Designing a minibinder against MntR

The most distinctive residue at this site on MntR, a bacterial transcriptional regulator, is a helical arginine, which offers both a hydrocarbon stem and a positive charge. Our 89-residue binder lays its second helix across this arginine and the surface beyond.

Target sequence: MSKSLEDYLEAIHRQVQASGGARVVDIAHVLGVKMPSVNNAVRELATLGLIEYTPYQQIHLTPEGGRRAAEIFYRHTTLKTFLLSIGVSESNAESDACAMEHVLSAETLQRLAAATPRMRPPSDTGDPA

Starting binder: GGSPEDREILRLLKKLLRIFSRFVEPVRKAIDEIKEIIKEIIEIAEKAGREEDVRRLYVIRAFLDIDLAALIIEKYDIMLLIEKYRRRV

Computed backbone of the complex, before any changes:
């Protein structure tokens, strides 16, 4: 699935989480794109079995689409959390996570997540903050 | 079709999904509320020059997103198992 199509699925997922469904007009607004572009993406996502859509009605996620959208979100937030944890600014962490998430293997993401503990790893005794 | 075991697994998977979904939804709502409070704190902390605290708050927020994403993935995995077993029975 293309990066652009993943962005559409993620936007749909966010709207579904917020209000139980997603409207094409709201997706166009959120992504800053024109309605024909959203309609094309929605048809393609439906063909892939990731959403259910009838023109002029709300978009709903299939279980497969929801799983895929949640995985995309997990991938993005895992990368962003790692970058934030090593001192990258919020804006750069967001931008860099978006760029990196499409090129990394699942193994690399798992290792990055493991390297980002919620608790600070023990350090030597010479430098407590 | 399907075996009696497959029908029982399907029944239990449906029960599991019902309980799991009832658990996840209040957690999602609570996380949304926590993130709004974190946003307000960050706005104040930035104006006050509390740069390290702002950085820590972004990390806390990001971990909440990871936790929620993991729960949502687990919910959808249960739903996909249900679909698999429906096709068997």
């Amino acid at each position: 699935m293309s990066k652009s199509l993943e962005d559409y699925l993620e936007a749909i997922h966010r709207q579904v989480q917020a209000s139980g469904g997603a409207r094409v007009v709201d997706i166009a607004h959120v992504l800053g794109v024109k309605m024909p572009s959203v309609n094309n993406a929605v048809r393609e996502l439906a063909t892939l079995g990731l959403i259910e859509y009838t023109p002029y009605q709300q978009i709903h996620l299939t279980p497969e689409g929801g799983r895929r959208a949640a995985e995309i979100f997990y991938r993005h937030t895992t990368l962003k959390t790692f970058l934030l944890s090593i001192g990258v600014s919020e804006s750069n962490a967001e931008s860099d996570a978006c760029a990196m998430e499409h090129v990394l293997s699942a193994e690399t993401l798992q290792r990055l997540a493991a390297a980002t503990p919620r608790m600070r790893p023990p350090s030597d005794t010479g430098d407590p903050a | 079709g399907g075996s009696p075991e497959d029908r029982e697994i399907l029944r239990l998977l449906k029960k599991l999904l019902r309980i799991f979904s009832r658990f996840v939804e209040p957690v999602r709502k609570a996380i949304d509320e926590i993130k709004e409070i974190i946003k307000e704190i960050i706005e104040i902390a930035e104006k006050a020059g509390r740069e390290e605290d702002v950085r820590r708050l972004y990390v806390i927020r990001a971990f909440l997103d990871i936790d929620l994403a993991a729960l949502i993935i687990e919910k959808y995995d249960i739903m996909l198992l249900i679909e698999k077993y429906r096709r068997r029975v």

Every structure and binding effect here, however plausible, is computed rather than measured. Substitutions are always in the binder, and each mutant is built on and compared with the template, the best design so far.

1. Model output for Y76V+M79L+L80K: greatly impaired binding. In the template these three residues gather around target P63, with Y76 also covering target G66 and R67, and L80 reaching target E64 and R67. The mutant cannot be placed reliably, so we have no new contacts to inspect and cannot apportion the loss.

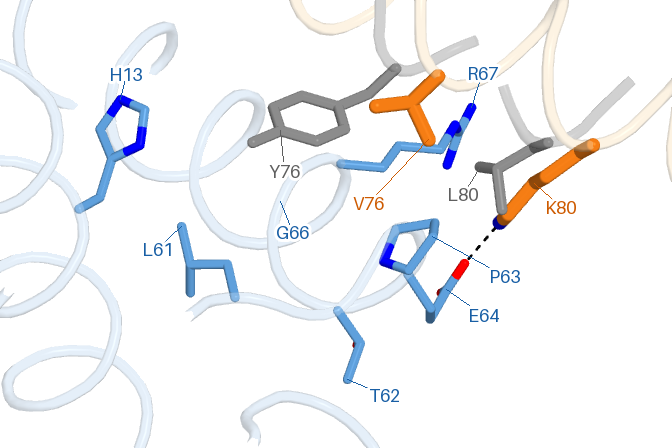
Y76V and L80K near target P63, E64, G66 and R67, with old side chains gray, new ones orange and target residues blue. Each close-up shows one of several predicted models, with close polar atoms joined by dashes; the text goes by what most predictions agree on, which may be fewer bonds.

2. Introducing F63H+E83R is predicted to lower binding. Binder F63 nestles between target T81 and the T116–P117–R118 loop. Histidine hydrogen-bonds to the P117 backbone but loses the close fit against T116 and P117, probably a poor trade. Position 83 only grazes the target in either form.

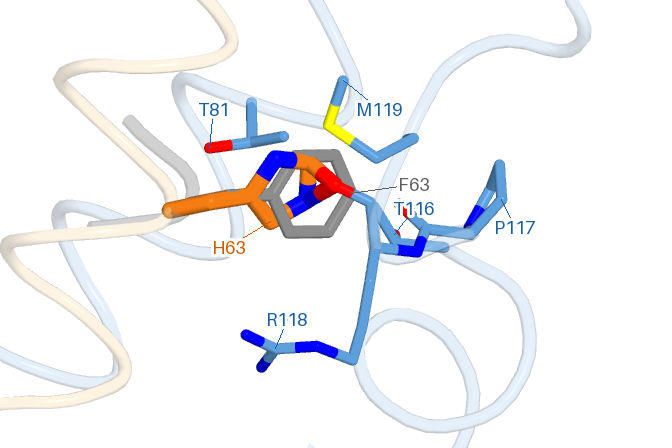
F63H beside target T81, T116, P117 and R118.

3. It seems from the model that Y76L is very unfavorable to binding. This single substitution leaves no dependable placement of the binder. Leucine is hydrophobic too, so we infer that the patch at target P63, G66 and R67 needs something more from tyrosine, perhaps its reach or flat ring.

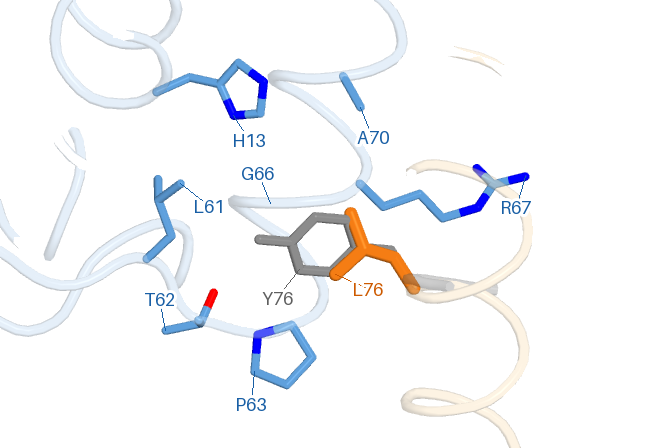
Y76L beside target P63, G66 and R67.

4. One would expect the I66T variant to bind more tightly. Isoleucine lies against target Y74, T77, T78 and T81. Threonine keeps the Y74 contact and hydrogen-bonds to T77 and T81, while the binder's A62 backbone bonds to T81 and its A70 meets Y74. A small hydroxyl-bearing side chain apparently suits this threonine-rich surface. I66T joins the template.

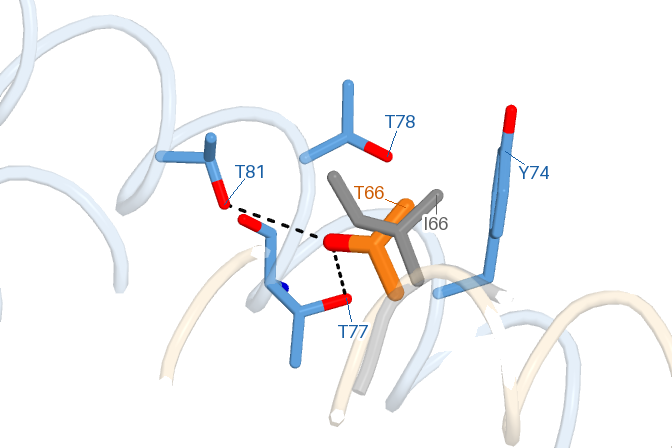
I66T among target Y74, T77, T78 and T81.

5. Model output for R28D+A62M+Y76L: greatly impaired binding. In the template, R28 on the first helix brushes target Q17, and A62 sits against target T81. The mutant has no trustworthy bound structure. Y76L alone had that effect earlier, so we learn little about its companions.

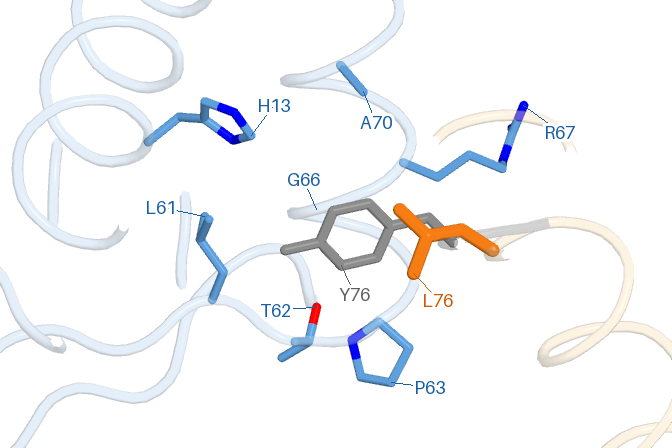
Y76L near target H13, P63, G66 and R67.

6. Introducing I72Y is predicted to raise binding. Isoleucine touches target A70, whereas tyrosine reaches target H13 and Q17 and hydrogen-bonds to the latter. Binder Y76 also gains contacts with target H13, Q17 and A70. The long, polar-tipped ring seems to extend the interface onto another target helix. We carry I72Y forward.

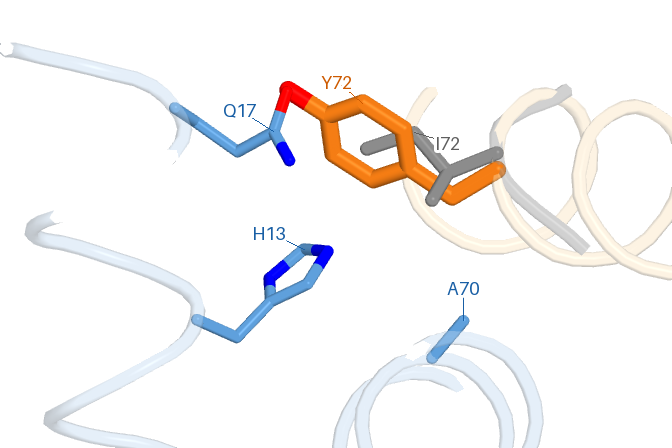
I72Y with target H13, Q17 and A70.

7. It seems that R55M+Y58L+D77W is unfavorable to predicted binding. Position 55 moves from target G87 to L84, shedding a charge repulsion with R120, and L58 keeps tyrosine's partners, target L84 and E90. W77 still touches target R67 but cannot form aspartate's salt bridge, and binder I73 loses R67 as well. These losses are a plausible cause, though not an isolated one.

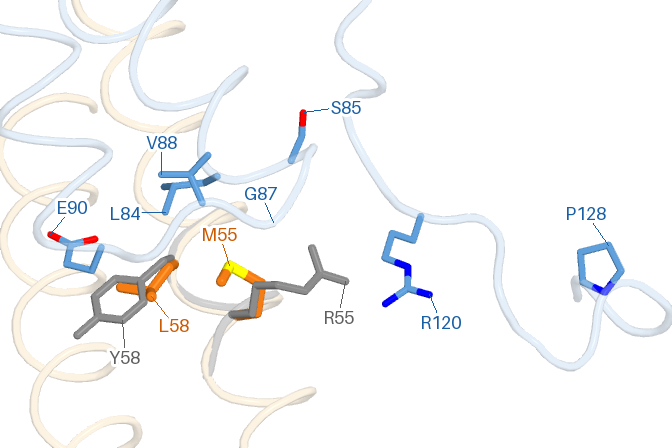
R55M and Y58L near target L84, G87, E90 and R120.

8. One would expect A62V+F63R+Y72E to bind more weakly. V62 touches more of the target helix but lacks alanine's backbone bond to T81. R63 leaves the target loop, and the salt bridge from binder D67 to target R118 disappears. E72 keeps the bond to target Q17 but loses H13. Removing both rings may cost more than the additions, including a bond from binder R56 to target R120, repay.

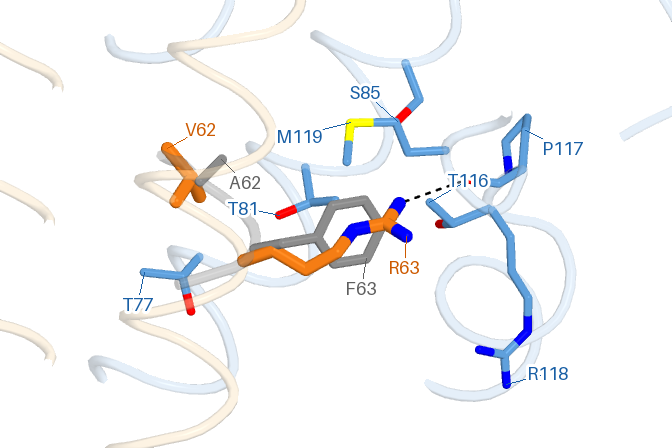
F63R and A62V near target T77, T81, P117 and R118.

9. Model output for A70M: essentially unaltered binding. Both side chains rest against target Y74, and the longer one finds no further partner. The template keeps alanine.

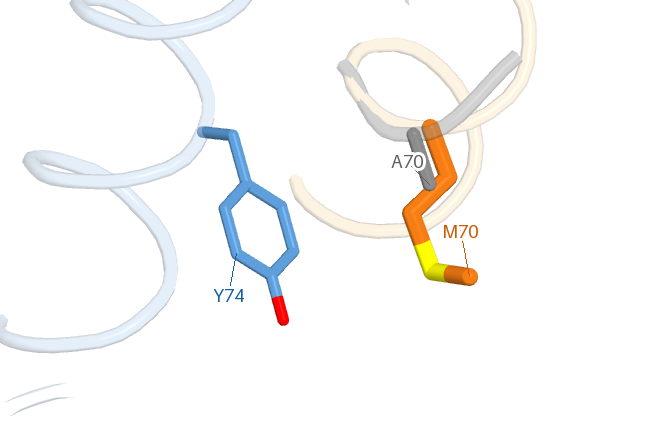
A70M beside target Y74.

10. Introducing L68W+Y72H is predicted to lower binding. Position 68 goes from no lasting contact to skimming target Q17. H72 still bonds to Q17 but no longer reaches target H13, and binder Y76 loses its own Q17 bond. The shorter ring may be responsible, although the tryptophan could contribute.

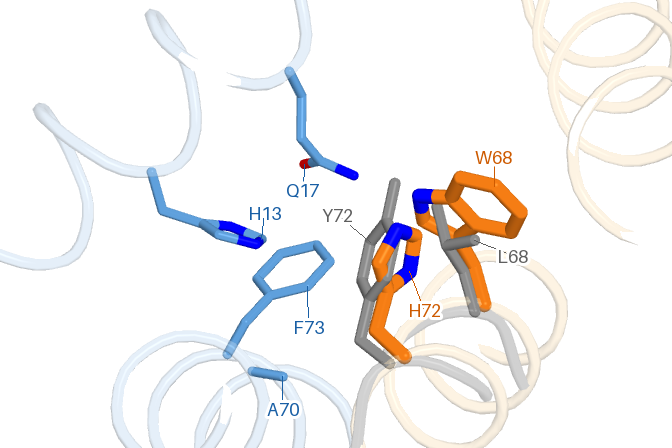
Y72H and L68W near target H13 and Q17.

11. It seems that I60M+A62S+M79A is favorable to binding in the model. Serine adds hydrogen bonds to the side chain and backbone of target T81. Position 60 gains only a glancing contact with target M119, and A79 still touches target P63. Binder Y72 loses its Q17 bond, and Y76 loses target P63 and A70. Serine is the likeliest contributor, but it is untested alone; all three enter the template.

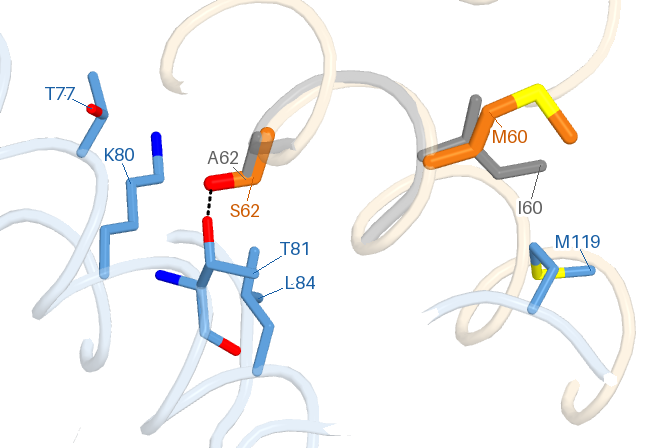
A62S and I60M near target T81 and M119.

12. One would expect F63L+D67Y+I73N to bind far more weakly. Of phenylalanine's partners, L63 retains only target R118, while Y67 abandons the salt bridge to that arginine. Isoleucine at 73 spans target R67, A70, E71 and Y74; asparagine keeps just A70 and a bond to the E71 backbone. The damage is probably shared.

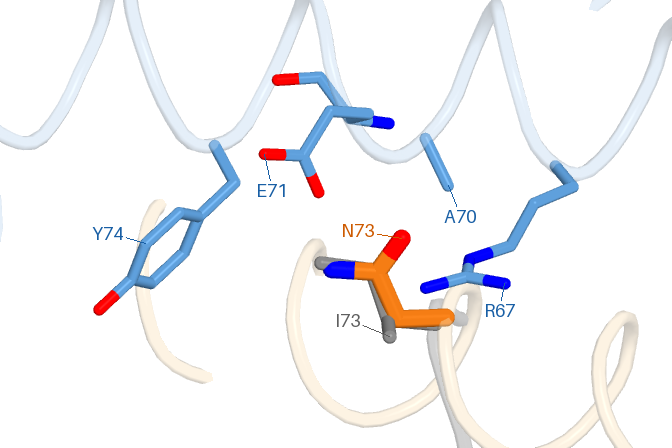
I73N beside target R67, A70, E71 and Y74.

13. Model output for P26A+Y58R: improved binding. Arginine gives up tyrosine's contact with target L84 but forms a salt bridge with target E90. Binder V59 gains target S85, and a repulsion between binder R61 and target K80 fades. Charge pairing is an attractive explanation, yet P26A, away from the interface, could help by regularizing the first helix. Both are retained.

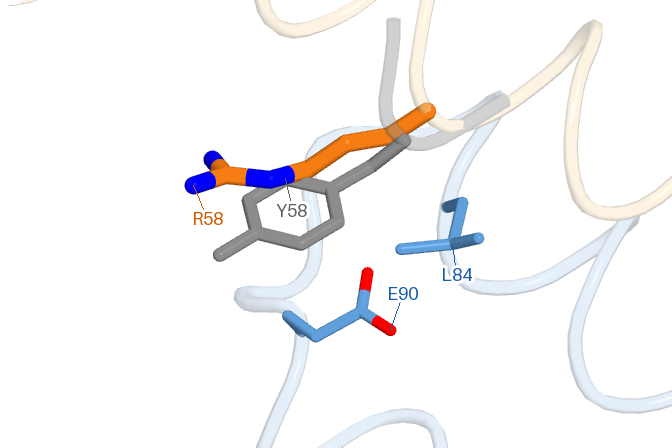
Y58R beside target L84 and E90.

14. Introducing R61K is predicted to leave binding about the same. Lysine loses arginine's salt bridge to target E90, seemingly at little cost, perhaps because binder R58 already pairs with that glutamate. R61 stays.

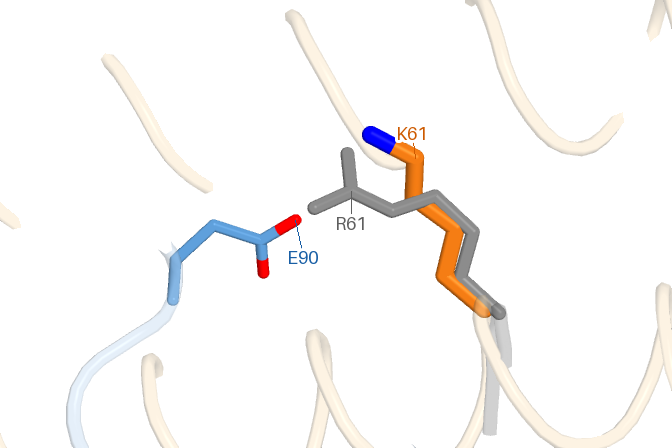
R61K near target E90.

15. It seems that F63I+A70M+L80F is very unfavorable to modelled binding. I63 holds only target R118, and F80 scarcely reaches target E64, where leucine fitted against P63, E64 and R67. Binder I73 and D77 also lose close contact with R67. M70 still meets target Y74 and was neutral alone, so suspicion falls on the other two.

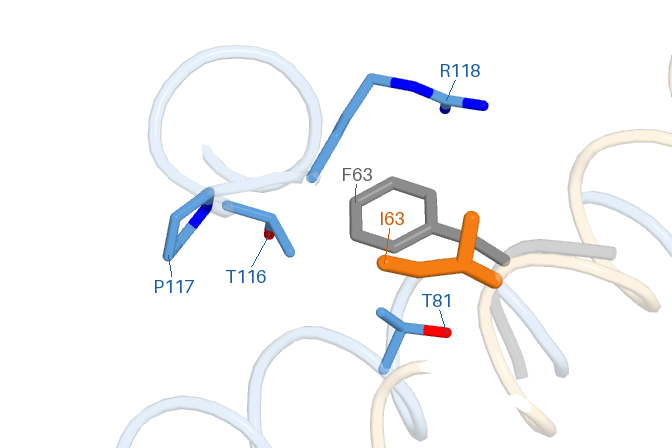
F63I beside target T81, T116, P117 and R118.

16. One would expect R28E+R55A+L80Y to bind far more weakly. Position 28 remains marginal near target Q17, while A55 loses arginine's bond to the target S85 backbone. Y80 merely brushes target P63, and binder I73 and D77 again draw away from target R67. The repetition suggests that a ring at 80 fits poorly.

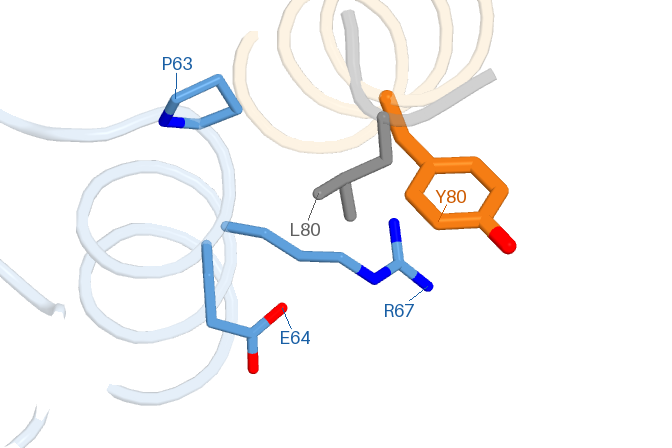
L80Y near target P63, E64 and R67.

17. Model output for R58K: practically unaltered binding. Lysine preserves both the contact and the salt bridge with target E90, suggesting that either long cation serves. The template keeps arginine.

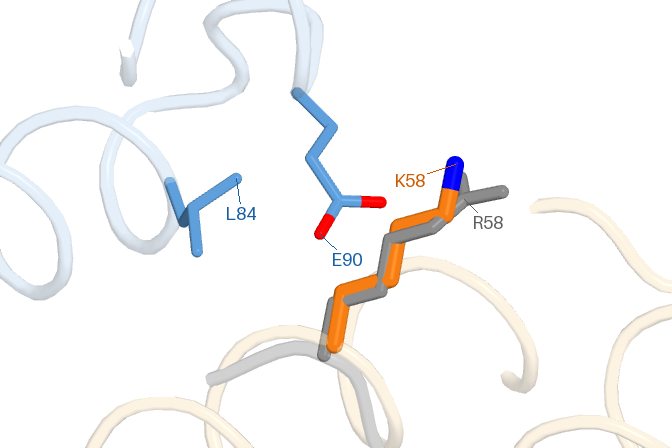
R58K beside target L84 and E90.

18. Introducing D65R+Y76R+D77S is predicted to lower binding drastically. In the template, D65 lies against target F73 and T77, while Y76 and D77 engage target R67. No credible complex emerges. Adding a positive charge beside R67 while removing its acidic partner may be the reason.

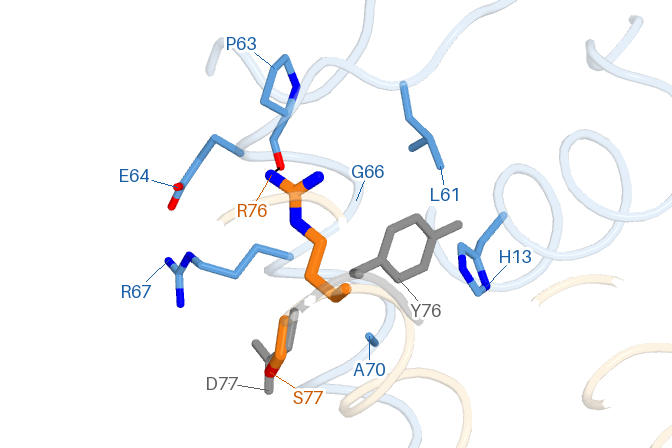
Y76R and D77S near target P63, G66 and R67.

19. It seems that Y72I+I73Y+L80N is very unfavorable to predicted binding. I72 keeps target H13 and Q17 but exchanges target F73 for A70. Y73 bonds to target R67 but loses Y74, and N80 bonds to the target P63 backbone while releasing E64 and R67. Binder D77 also loses its salt bridge. The new hydrogen bonds apparently do not compensate.

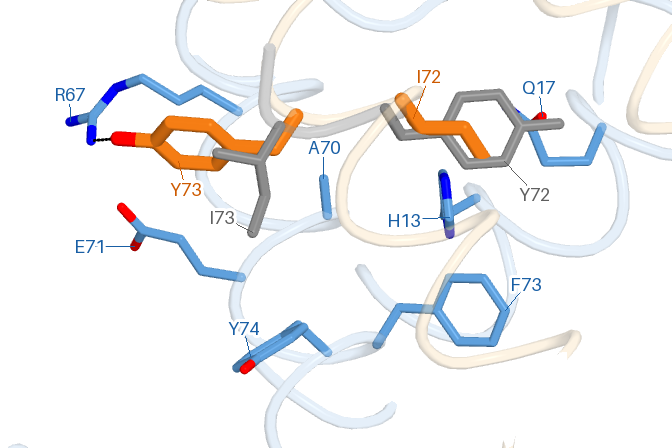
I73Y and Y72I near target H13, Q17, R67 and Y74.

The best design is mutant 13, which carries P26A+Y58R+I60M+A62S+I66T+I72Y+M79A. It is predicted to bind far better than the starting design, with a confidently modelled interface.

Final binder: GGSPEDREILRLLKKLLRIFSRFVEAVRKAIDEIKEIIKEIIEIAEKAGREEDVRRLRVMRSFLDTDLAALYIEKYDIALLIEKYRRRV

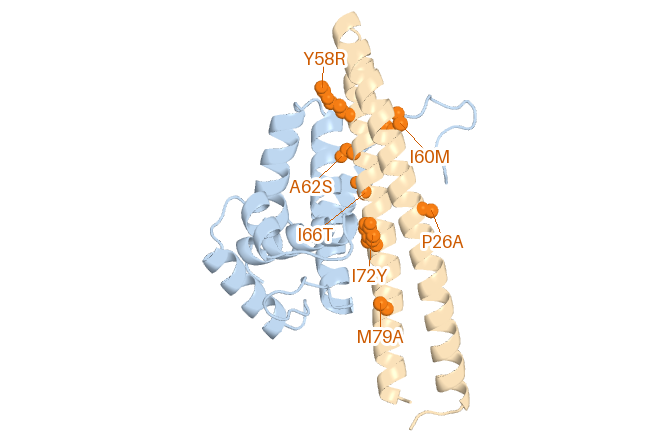
The final complex, with the target pale blue, the binder pale orange and side chains that differ from the start as orange spheres.

What does MntR want from a binder? The predictions favor a helix with polar partners for the target's threonines and well-fitted nonpolar residues on either side. Single substitutions give the firmest guidance: threonine at 66 beside target T77 and T81, tyrosine at 72 reaching H13 and Q17, and tyrosine at 76 over G66 and R67. Combined substitutions support S62 against target T81, F63 against the loop, I73 and L80 around target R67, and acids at 67 and 77 facing target R118 and R67, respectively. Position 58 accepts arginine or lysine opposite target E90, while 61 and 70 tolerate the replacements tried.

The same predictions argue against replacing Y76 or F63, putting rings or polar side chains at 80, removing the acids paired with target arginines, or giving up a snug nonpolar fit merely to gain a hydrogen bond.